A patch of protein surface that mixes aromatic rings with acidic side chains poses an awkward chemical problem. The rings offer broad faces for packing, but a carboxylate covered by a partner loses its water and needs a hydrogen bond or an opposite charge in return. Such a patch was the site studied here, on the polynucleotide kinase PNKP phosphatase domain-containing protein of Candidatus Thorarchaeota archaeon SMTZ-45, and the binder was a nanobody (VHH). All structures and effects came from computation, and none was measured by experiment.

Target sequence: MATYAVDIDGTLCVEDRDWWKYAEAKPIKRNIAKINRLYREGHTIVLYTSRYEDDREVTAKWMKKHGVNYHRIEFGKFRADFYIDSVAKRPEEL

Starting nanobody: EVQLVESGGGVVQPGGSLRLSCVASRINFSSYDFAWYRQTPGNQRDWLATIAVPGYTRYADSVKGRFTVSRDNAKNTVYLQMNSLRPEDTALYYCRDRKYQYWGQGTLVTVSS

Residues were numbered sequentially along each chain, not by an antibody scheme. The target's site was largely helical and included Trp19, Trp20, Asp54, Asp55, Glu57, Val58 and Lys61, with Tyr52 in a loop. Each step mutated the template, meaning the best design up to that point.

## Step 1: position 56

Tyr56Glu, in CDR2, ranked lower than the starting design. The tyrosine had packed against the target's Trp20, and the mutant could not be placed on the target with confidence. A flexible, charged glutamate was probably a poor substitute for a ring beside an indole.

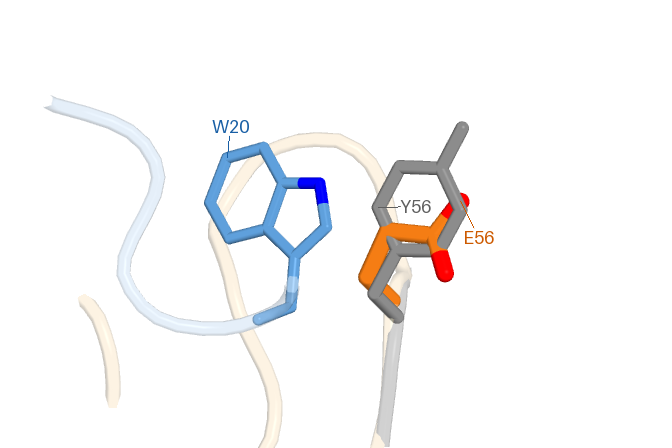
Tyr56Glu beside the target's Trp20, with the old side chain in gray, the new one in orange and target residues in blue. Each close-up shows one of several predicted models, with close polar atoms joined by dashes; some don't hold up in repeat predictions, and the text doesn't count them.

## Step 2: position 101

Gln101Gly, in CDR3, was a predicted loss. The glutamine had only grazed the target's Tyr52, yet the mutant had no reliable binding mode. So light a contact hardly explained this, although glycine may also have loosened the loop.

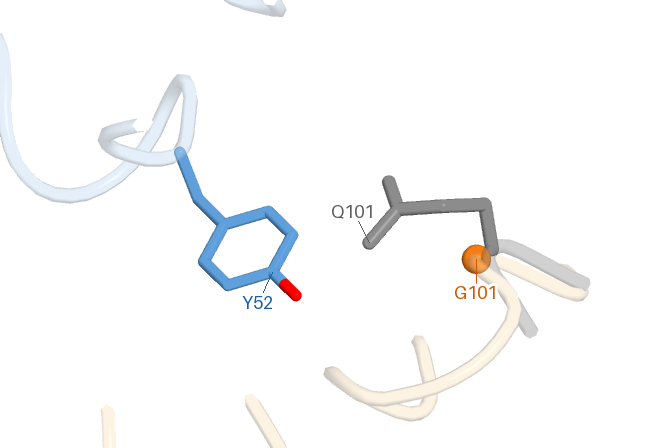
Gln101Gly near the target's Tyr52, with the variant laid onto the earlier design's pose.

## Step 3: position 50

With Thr50Val in CDR2, the design ranked far worse. The threonine had packed on the target's Trp19 and hydrogen-bonded to its Asp54, while the valine variant's placement was uncertain. Valine has nearly the same shape but a methyl in place of the hydroxyl, so the comparison suggested that Asp54 needed a polar partner here.

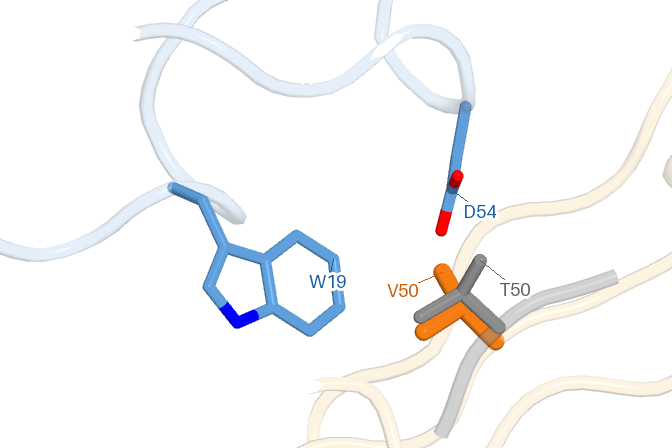
Thr50Val with the target's Trp19 and Asp54.

## Step 4: position 98

Arg98Asn, in CDR3, was expected to give a much weaker binder. The arginine had lain against the target's Trp19 and Tyr52 and formed salt bridges with its Asp54 and Asp55. No dependable complex emerged with asparagine, which presumably lacked both the reach and the positive charge to serve these rings and acids together.

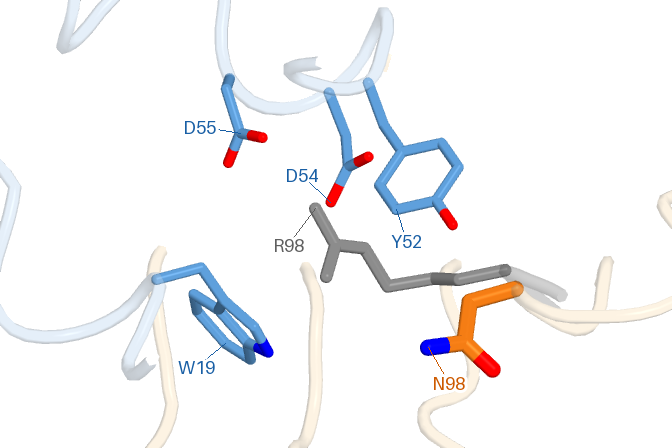
Arg98Asn with the target's Trp19, Tyr52, Asp54 and Asp55, the variant laid onto the earlier design's pose.

## Step 5: position 59

Tyr59Glu, in CDR2, ranked higher and entered the template. Old and new side chains alike only brushed the target's Glu57, so the contacts did not account for the gain.

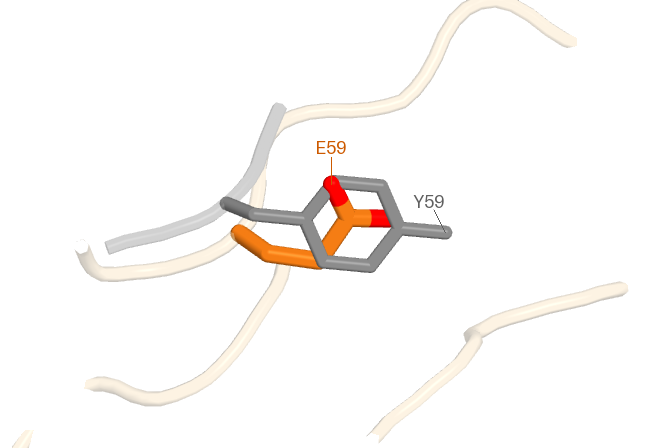
Tyr59Glu, with no target residue close enough to be drawn.

## Step 6: positions 33, 56, 98 and 101

Together, Asp33Arg, Tyr56Ile, Arg98Pro and Gln101Ala produced a large predicted loss. In the template, Asp33 in CDR1 hydrogen-bonded to and packed on the target's Trp19, Tyr56 met Trp20, Arg98 engaged the aspartates and nearby rings, and Gln101 rested on Tyr52. The mutant's docking was unreliable. Losing Arg98 was a plausible cause after step 4, but no single mutation could be blamed.

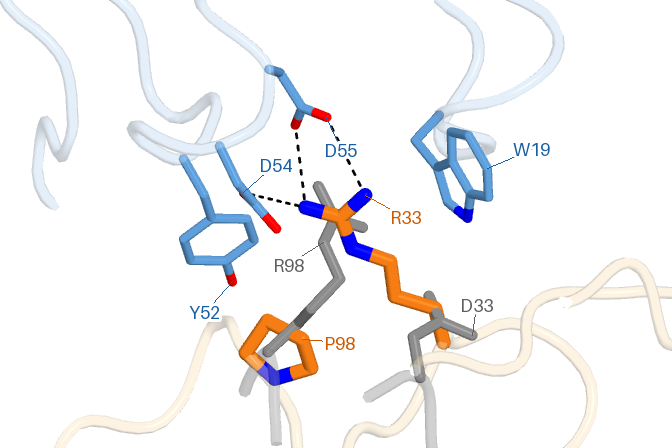
Asp33Arg and Arg98Pro with the target's Trp19, Tyr52, Asp54 and Asp55.

## Step 7: position 56

Tyr56Gly ranked far below the template. Glycine left no side chain to cover the target's Trp20, and no convincing arrangement of the two proteins was found. Alongside step 1, this suggested that Trp20 favored a ring as its neighbor.

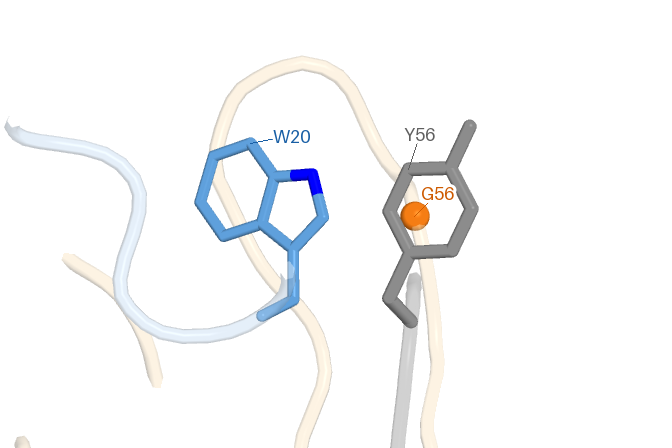
Tyr56Gly beside the target's Trp20.

## Step 8: position 52

For Ala52Tyr, in the binder's CDR2, the result was a lower rank. Like the alanine, the tyrosine packed on the target's Trp19 and Trp20, and it added a hydrogen bond to Asp55, while the binder's Arg98 gained packing on Asp54. However, the binder's Thr50 and Arg58 stopped packing on Trp19, and Arg58 lost its hydrogen bond to that residue's backbone. The bulky ring seemed to win its contact by displacing its neighbors.

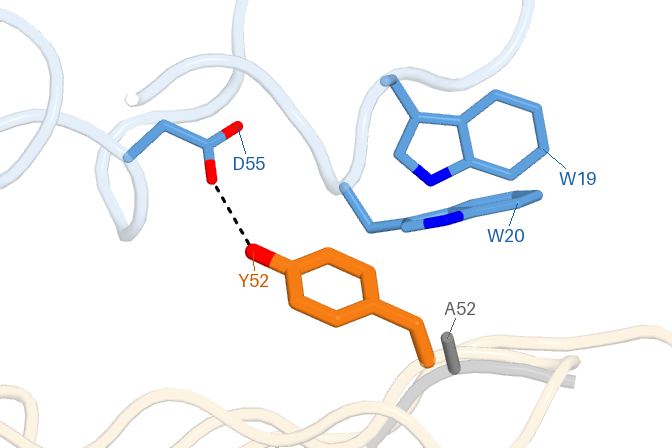
Ala52Tyr with the target's Trp19, Trp20 and Asp55.

## Step 9: position 58

A much weaker binder was predicted for Arg58Ile, in CDR2. Isoleucine kept the arginine's packing on the target's Trp19 and Val58 but could not make its hydrogen bonds to the backbone of Trp19 and Trp20. Nonpolar contact alone appeared insufficient, and the positive charge may also have mattered near the target's acids.

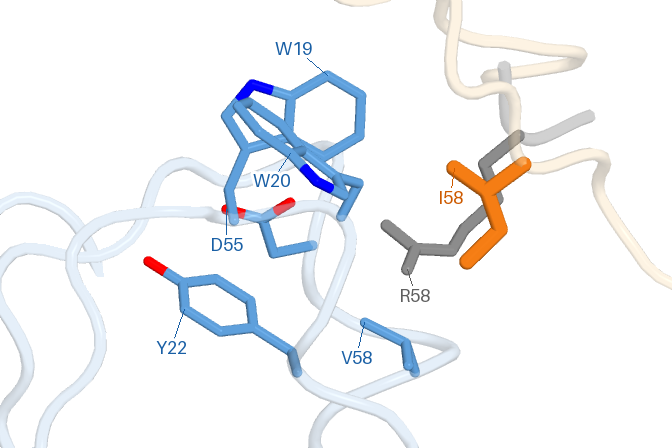
Arg58Ile with the target's Trp19, Trp20, Tyr22, Asp55 and Val58.

## Step 10: positions 28, 31, 56 and 59

The combination of Asn28Ile, Ser31Ala, Tyr56His and Glu59Tyr ranked far worse, and its position on the target was in doubt. Asn28 and Ser31, in CDR1, had made no steady contact with the target. Tyr56His changed the ring facing the target's Trp20, and Glu59Tyr reversed step 5. This step alone could not separate their effects.

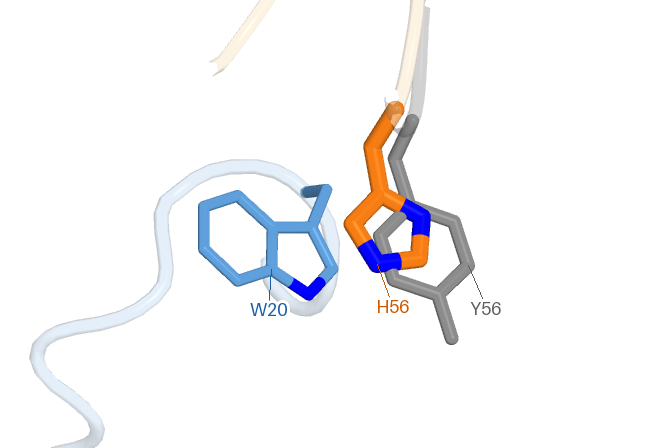
Tyr56His beside the target's Trp20.

## Step 11: position 33

Asp33Ser brought a large predicted loss. The aspartate had hydrogen-bonded to the target's Trp19 and packed against it, whereas the serine variant yielded no trustworthy complex. Serine can also form hydrogen bonds, but it is shorter and neutral, so the carboxylate's reach or charge probably mattered.

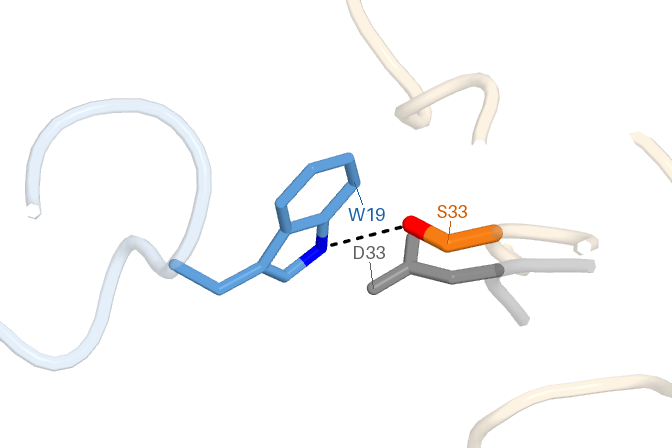
Asp33Ser beside the target's Trp19.

## Step 12: position 33

Asp33Trp ranked far lower than the template. It traded the carboxylate that bonded to the target's Trp19 for a large ring, and the binding mode became uncertain. Since a smaller and a larger residue both fared badly, the position appeared to call for aspartate's particular chemistry.

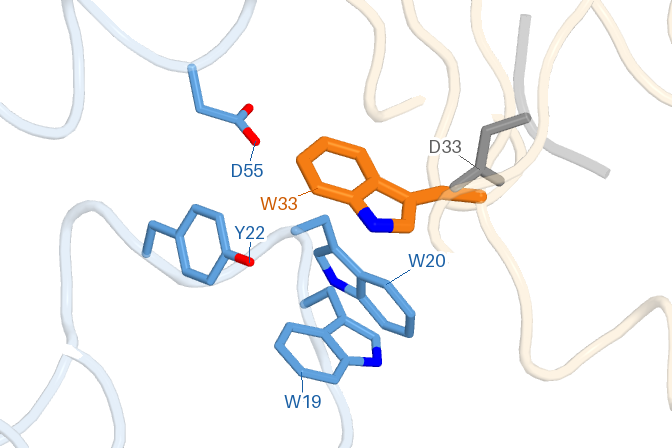
Asp33Trp with the target's Trp19, Trp20, Tyr22 and Asp55.

## Step 13: position 54

Pro54Leu, in CDR2, left the rank about the same and was not kept. Leucine packed on the target's Trp20 as proline had, though the binder's Asp33 lost its packing on Trp19. Proline's rigid ring therefore seemed dispensable.

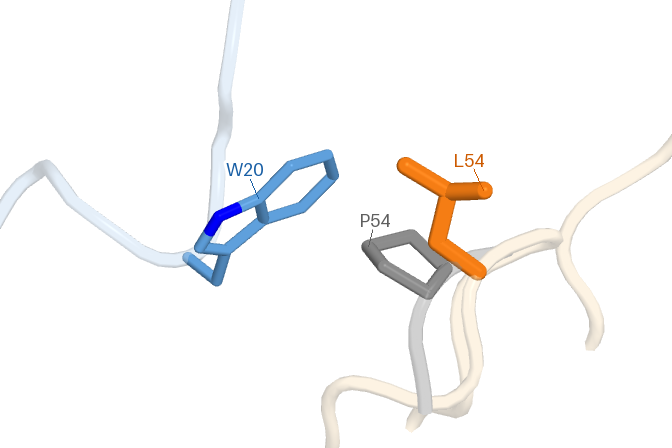
Pro54Leu beside the target's Trp20.

## Step 14: position 56

Tyr56His, this time alone, was a predicted gain and joined Glu59 in the template. Histidine retained the packing on the target's Trp20 and added a hydrogen bond to it, while the binder's Asp33 no longer packed on Trp19. The imidazole probably suited this spot by being both flat and polar. The loss in step 10 thus likely came from the other mutations or from the combination.

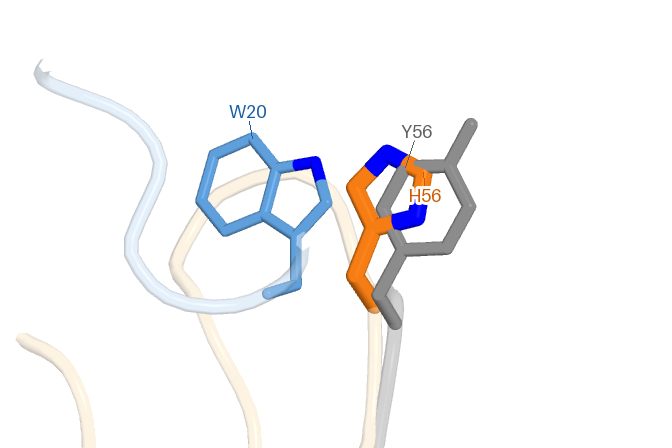
Tyr56His beside the target's Trp20.

## Step 15: positions 30, 32, 51 and 54

Ser30Asn, Tyr32Asn, Ile51Val and Pro54Gly together ranked better, and all were carried forward. Positions 30 and 32, in CDR1, had no steady target contact before or after. Position 51, in CDR2, still only skimmed the target's Trp19, and Gly54 gave up proline's packing on Trp20. The new contacts arose in the framework, where Tyr37 hydrogen-bonded to the backbone of the target's Asp54 and Trp47 packed on its Glu57. The nanobody may have settled a little differently, but no individual mutation could be credited.

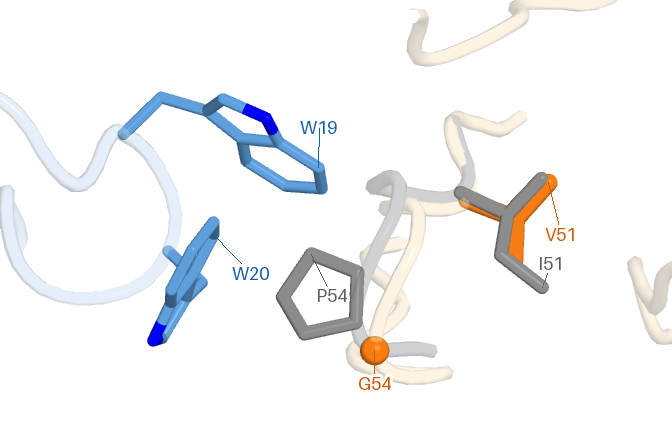
Ile51Val and Pro54Gly with the target's Trp19 and Trp20.

## Step 16: position 101

Gln101Phe was expected to make a weaker binder. Phenylalanine packed on the target's Tyr52 as glutamine had, but the framework contacts gained in step 15 disappeared. The larger, rigid side chain may have nudged the nanobody away from that fit.

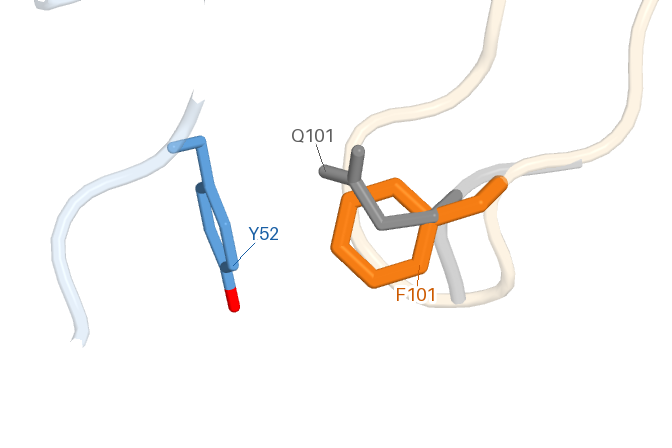
Gln101Phe beside the target's Tyr52.

## The resulting design

The best design was the template from step 15, carrying Ser30Asn, Tyr32Asn, Ile51Val, Pro54Gly, Tyr56His and Tyr59Glu. It ranked far better than the starting nanobody, and its interface was predicted with confidence.

Final nanobody: EVQLVESGGGVVQPGGSLRLSCVASRINFNSNDFAWYRQTPGNQRDWLATVAVGGHTREADSVKGRFTVSRDNAKNTVYLQMNSLRPEDTALYYCRDRKYQYWGQGTLVTVSS

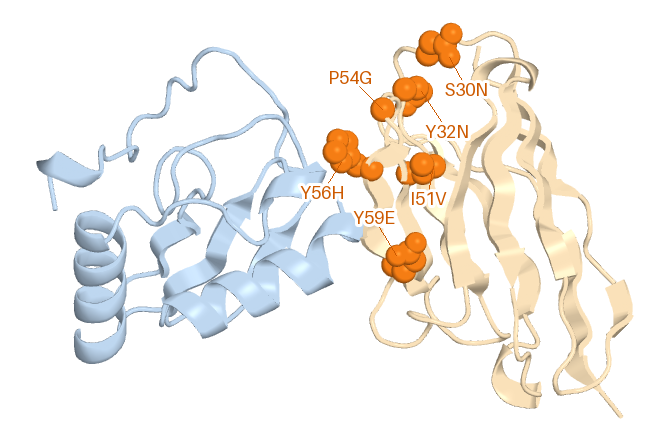
The whole final complex, with the target in pale blue, the binder in pale orange and the side chains that differ from the start as orange spheres.

## What the target wanted

Around the target's tryptophans, the predictions favored packing combined with hydrogen bonds. Trp19 was served by the binder's Asp33 carboxylate and by Arg58, which bonded to its backbone and in the final model also formed a salt bridge with Asp55. Trp20 was best matched by a polar ring, His56, and the small Ala52 fitted against both indoles.

For the target's Asp54 and Asp55, the predictions favored the long, positive side chain of Arg98, with the Thr50 hydroxyl also bonding to Asp54. Gln101 outranked both glycine and phenylalanine beside the target's Tyr52. Framework residues Tyr37, Trp47 and Asp61 completed the modelled interface along the target's Asp54, Glu57 and Lys61, though they were never mutated. Binder position 54 tolerated change, and glutamate was preferred at 59 for reasons the contacts did not reveal.

The predictions argued against replacing Asp33 or Arg98, putting purely nonpolar side chains at 50 or 58, removing the ring at 56, and adding bulky aromatics at 52 or 101.